The target was RelE, an addiction module toxin from the Parcubacteria group. Its binding site was a mostly helical surface bordered by a strand, and the binder was an antibody Fv.

Target sequence: MGAWEIEFSPKAEYELSKLDPATRRRIIDKLDWFLDNFEFVNHESLKGEYGEFCKFRVGKMRIFYRIDYVINKIKIEYLDPRDKAYR

Starting Fv: VH: QVQLVQSGAEVKKPGSSVKVSCKASGGTLKDYVVSWVRQAPGQGLEYLGWIMPYYGFAKYNEKFKGRVTITADKSTSTAYMELSSLRSEDTAVYYCARDRKPLTPPSTNEEYWGQGTMVTVSS VL: DVVMTQSPLSLPVTLGQPASISCRSSQSYSGRLSRSFIYWFQQRPGQSPRRLIYKVSNRDSGVPDRFSGSGSGTDFTLKISRVEAEDVGVYYCMQSLHIPPTFGQGTKLEIK

Binder residues carry the prefix H: (heavy chain) or L: (light chain) and are numbered sequentially along each chain; unprefixed residues belong to the target. At the start, the heavy chain lay mainly along the helix from P10 to K18, and the light chain mainly along the helical stretch from R24 to D36. All structures and the effects of all swaps were inferred from computer predictions, not measured. Each variant was compared with the parent, the best design up to that point.

## Variant 1: L:R32Y

Tyrosine replaced L:R32, a CDR-L1 residue that rested against L35. Predicted binding was far weaker, and the swap was dropped. No reliable bound structure emerged, but a rigid ring may have fitted poorly where a flexible, positive side chain had lain near D32 and D36.

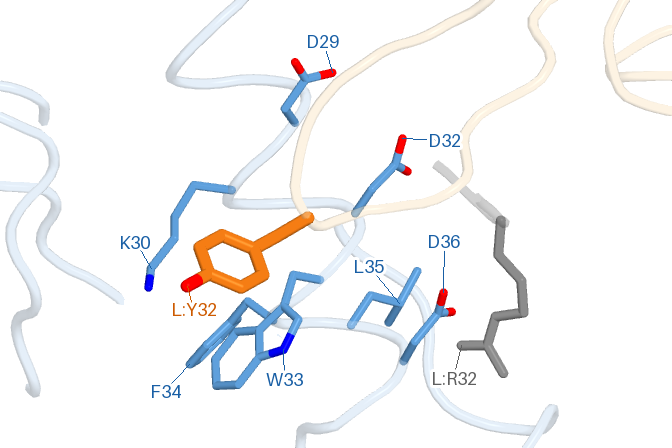
L:R32Y overlaid on the parent's pose, with the old side chain gray, the new one orange and target residues, including D32, L35 and D36, blue. In every panel, a dashed line is a polar contact in that particular model; the text follows the consensus of the predictions, so the two can differ.

## Variant 2: L:G31H

The adjacent L:G31, which only grazed D32 and D36, became histidine. This swap was computed to be highly unfavorable and was discarded. The Fv could not be placed with confidence; perhaps the loop needed glycine's small size or backbone freedom.

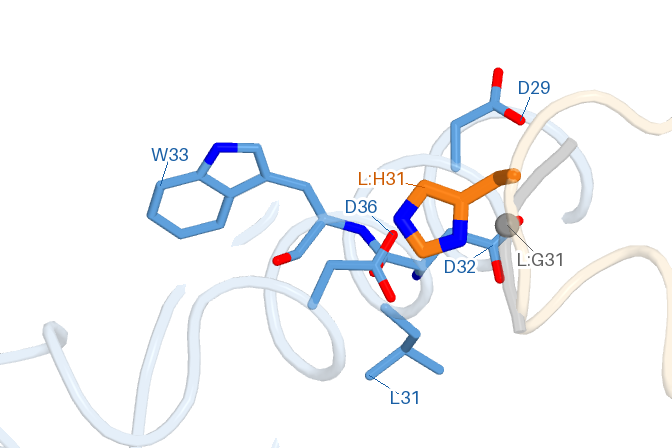
L:G31H overlaid on the parent's pose near D29, D32 and D36.

## Variant 3: L:L33G

L:L33 in CDR-L1 nestled against F8, L31 and D32, and its backbone hydrogen-bonded to D32. Cutting it back to glycine was predicted to be severely damaging, so leucine stayed. The resulting pose was uncertain, but removing the side chain probably left a hydrophobic patch uncovered and loosened the loop.

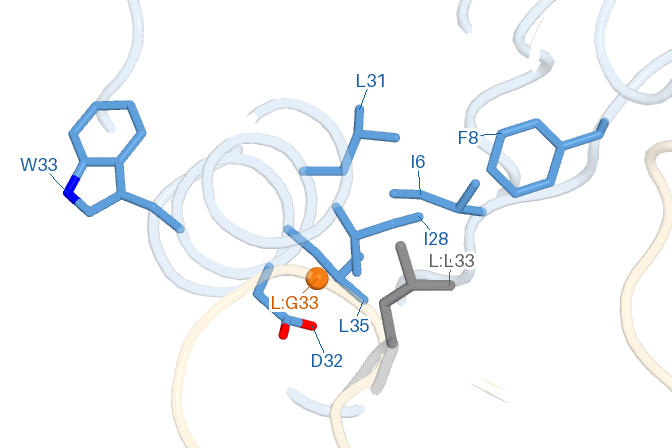
L:L33G overlaid on the parent's pose near F8, I28, L31 and D32.

## Variant 4: L:G31M

Methionine was placed at L:G31, at the fringe of D32 and D36. The modelled interaction got much weaker, and the parent stood. Again there was no dependable pose. That both a flexible chain and a ring fared badly suggested a need for glycine itself.

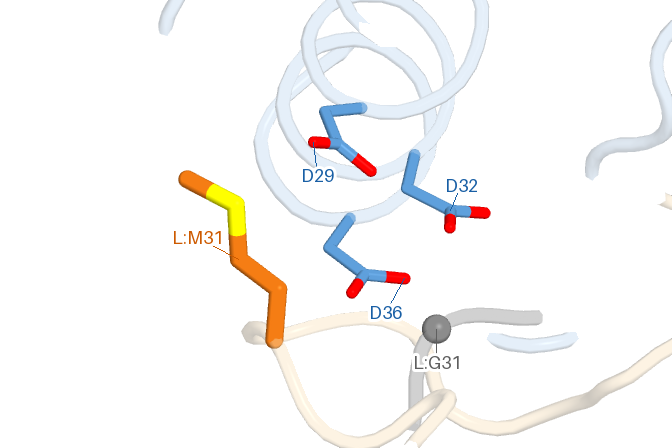
L:G31M overlaid on the parent's pose beside D29, D32 and D36.

## Variant 5: H:T104V

In CDR-H3, H:T104 hydrogen-bonded to E13. It was changed to valine, which has a methyl in place of the hydroxyl. The swap was computed to be favorable, and this variant became the parent.

Valine packed against F8 and E13. Elsewhere, L:L33 gained contact with I28, while L:K55 lost its salt bridge to E5. Threonine's hydrogen bond was apparently dispensable, as can happen when a bond barely repays the cost of shedding water.

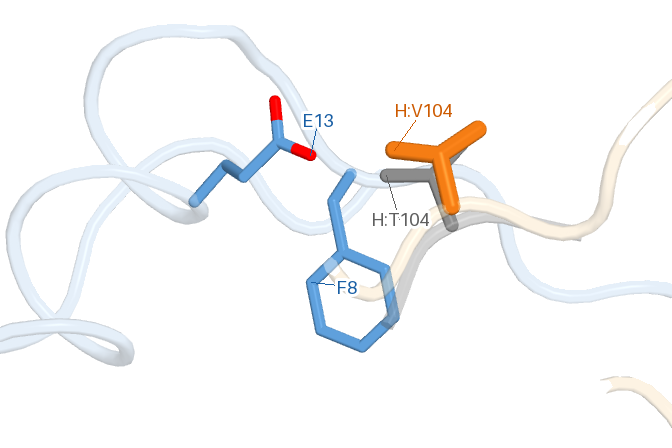
H:T104V beside F8 and E13.

## Variant 6: L:H98D

Aspartate replaced L:H98 of CDR-L3, which had packed against R25 and hydrogen-bonded to it. Predicted binding was stronger, and the swap was carried forward alongside H:T104V.

The new carboxylate formed a salt bridge with R25, probably a better match for arginine than a largely neutral histidine. Other shifts may have contributed: H:K59 bonded to the backbone of L19, and H:L103 engaged F8 as H:V104 let go of it.

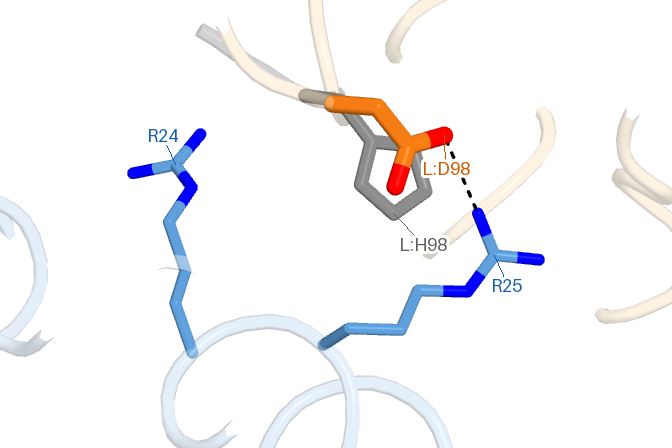
L:H98D with R24 and R25.

## Variant 7: H:K59Q

H:K59 in CDR-H2, which hydrogen-bonded to the backbones of S17 and L19, became glutamine. Predicted binding was about the same, and the parent was retained. Glutamine kept the bond to S17, suggesting that neither the charge nor the bond to L19 was essential.

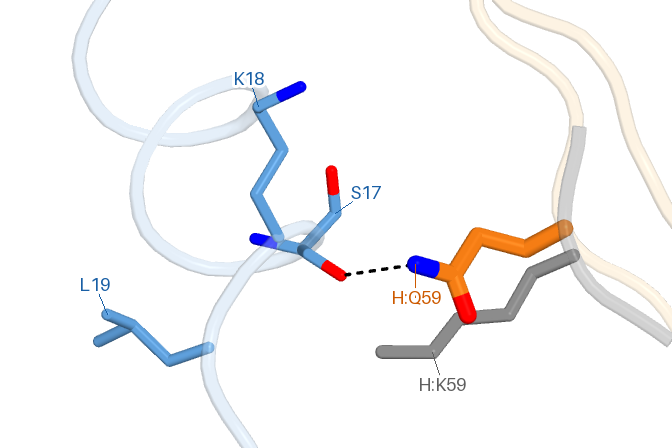
H:K59Q beside S17, K18 and L19.

## Variant 8: L:Y29E

Glutamate took the place of L:Y29, a CDR-L1 residue that merely brushed R25. The swap was expected to hurt greatly and was rejected. No trustworthy pose was available to explain why. The ring may have supported the loop's shape, a role that an acid could not fill even near an arginine.

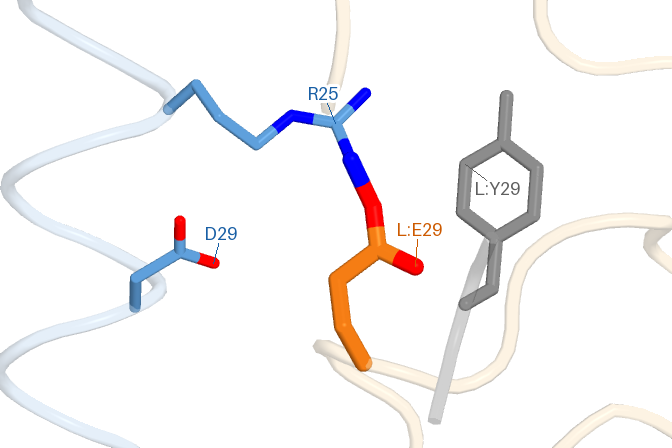
L:Y29E near R25 and D29.

## Variant 9: H:V104S

In the current parent, H:V104 touched P10 and bonded to E13 through its backbone. Serine was predicted to be tolerated here, without advantage, so valine stayed.

Serine made no lasting target contact, but CDR-H2 contacts shifted and the salt bridge from L:K55 to E5 returned, possibly in compensation. Hydrophobic packing alone was therefore a doubtful explanation for valine's earlier benefit.

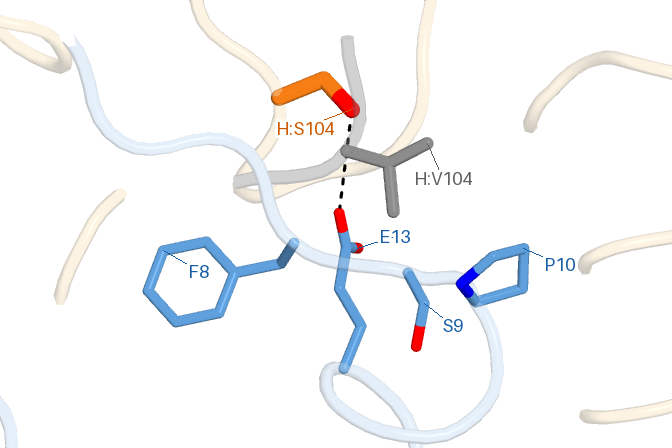
H:V104S near F8, P10 and E13.

## Variant 10: L:D98E

L:D98, the salt-bridge partner of R25, was lengthened to glutamate. The modelled interaction got weaker, and aspartate was kept. The bridge survived, but L:I99 lost contact with P21 and H:V104 lost its backbone bond to E13. The extra methylene may have preserved the charge pair at the expense of the surrounding fit.

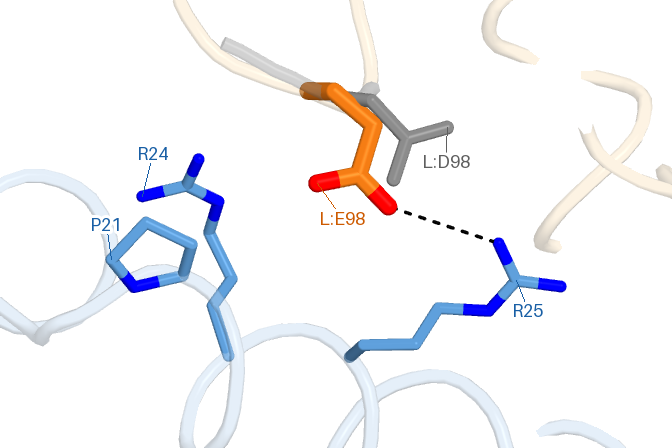
L:D98E with P21, R24 and R25.

## Variant 11: H:Y55M

Methionine replaced H:Y55, which lay against Y14 from CDR-H2. The swap was computed to be roughly neutral and was not adopted. Methionine settled on P10 instead, and H:M52 also left Y14, while L:K55 regained E5. These gains and losses may have balanced.

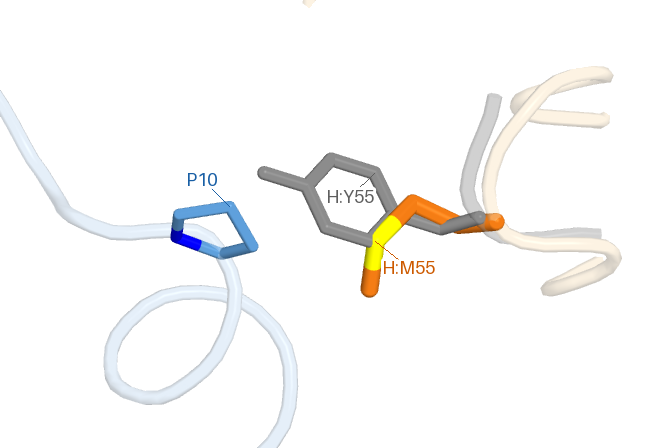
H:Y55M beside P10, with the parent overlaid on the variant's pose.

## Variant 12: H:Y55L

The same tyrosine next to Y14 was changed to leucine. Predicted binding hardly changed, leaving the parent in place. Like methionine, leucine touched P10, so this position seemed to accept different hydrophobic shapes without requiring a ring.

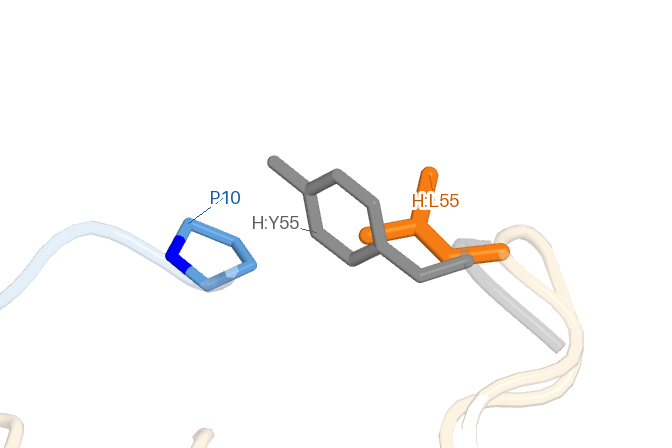
H:Y55L beside P10, with the parent overlaid on the variant's pose.

## Variant 13: L:L33Y

Tyrosine replaced L:L33, which now contacted F8, I28 and L31 and held its backbone bond to D32. This was expected neither to help nor to hurt, and leucine remained.

Tyrosine preserved the bond and packed against I6, F8, I28 and D32. Taken with the glycine result, this suggested that the patch needed a bulky, largely nonpolar cover whose exact shape mattered less.

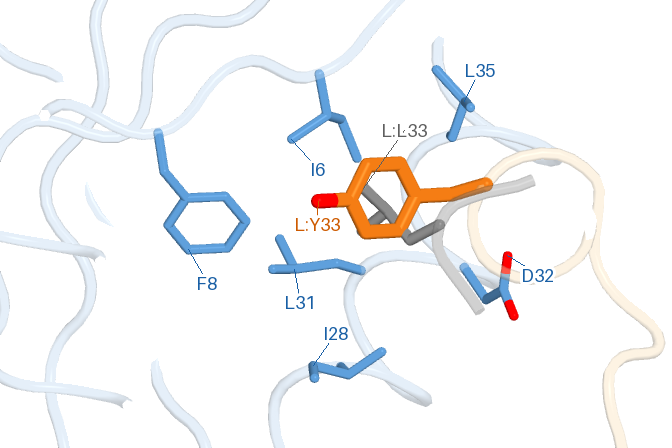
L:L33Y among I6, F8, I28 and D32.

## Variant 14: L:Y29D

L:Y29, in glancing contact with R25, was changed to aspartate. The swap was predicted to be very damaging and was set aside. As with glutamate, the bound arrangement was unresolved. Either loss of the ring or addition of negative charge could have been responsible.

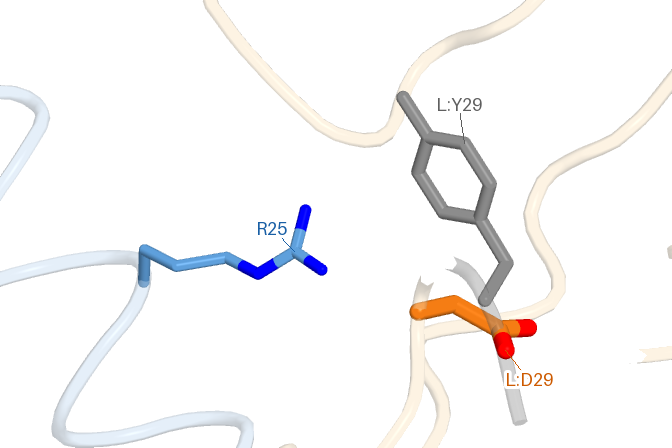
L:Y29D overlaid on the parent's pose near R25.

## Variant 15: H:K101H

H:K101 of CDR-H3, which leaned on E13, became histidine. The modelled interaction stayed about as strong, and lysine was retained. Histidine made the same contact, implying that a full positive charge mattered little here despite the nearby acid.

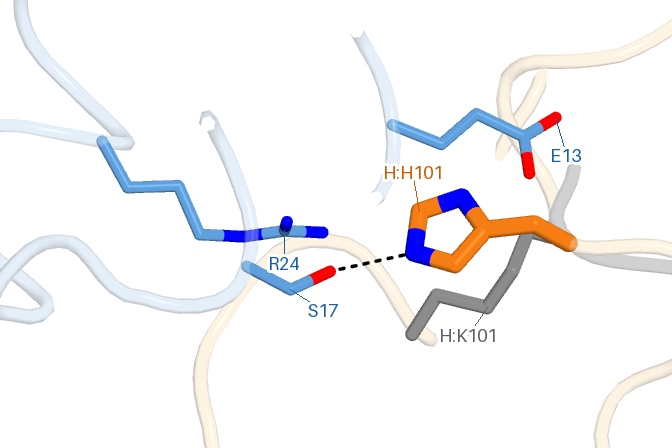
H:K101H with E13, S17 and R24.

## Variant 16: H:S107D

Aspartate replaced H:S107, a CDR-H3 residue with no persistent target contact. Predicted binding was much stronger, and the swap was kept.

The local contact did not explain this, since aspartate sat near E7, another negative charge. Elsewhere, H:K101 bonded to the backbone of F8, the backbone of H:L103 bonded to R24, and H:M52 reached E13. Meanwhile, H:L103 released F8 and H:V104 lost its bond to E13. The swap may have acted indirectly by resettling the loop.

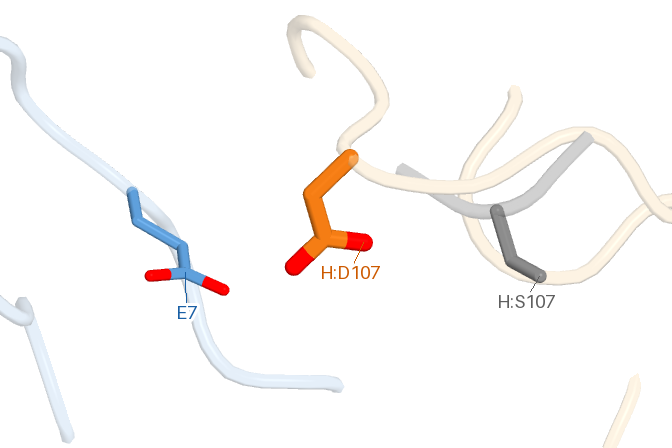
H:S107D near E7, with the parent overlaid on the variant's pose.

## The resulting design

The best design combined H:T104V+L:H98D+H:S107D, and its predicted binding was far stronger than that of the starting Fv.

Final Fv: VH: QVQLVQSGAEVKKPGSSVKVSCKASGGTLKDYVVSWVRQAPGQGLEYLGWIMPYYGFAKYNEKFKGRVTITADKSTSTAYMELSSLRSEDTAVYYCARDRKPLVPPDTNEEYWGQGTMVTVSS VL: DVVMTQSPLSLPVTLGQPASISCRSSQSYSGRLSRSFIYWFQQRPGQSPRRLIYKVSNRDSGVPDRFSGSGSGTDFTLKISRVEAEDVGVYYCMQSLDIPPTFGQGTKLEIK

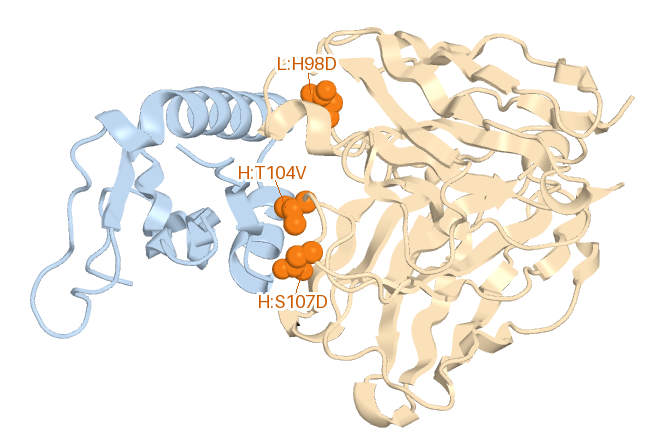
The final complex, with the target pale blue, the binder pale orange and side chains that differ from the start shown as orange spheres.

## What the target wanted

In CDR-L1, the predictions favored a bulky leucine or tyrosine at L:33 over F8 and I28, backbone hydrogen bonds to D32, and arginine at L:32, which paired with D36 in the final model. They also favored keeping L:G31 and L:Y29, despite their scant target contact. In CDR-L3, the preferred partner for R25 was a short acid at L:98.

In the heavy chain, they favored aspartate at H:107 and valine over threonine at H:104, although serine later matched valine. CDR-H2 covered Y14 through L19 and was more permissive where tested, accepting methionine or leucine at H:55 and glutamine at H:59. Histidine was likewise tolerated at H:101.

The changes to avoid, on these predictions, were large side chains at L:31, acids at L:29, tyrosine at L:32, glycine at L:33 and, less severely, the longer acid at L:98.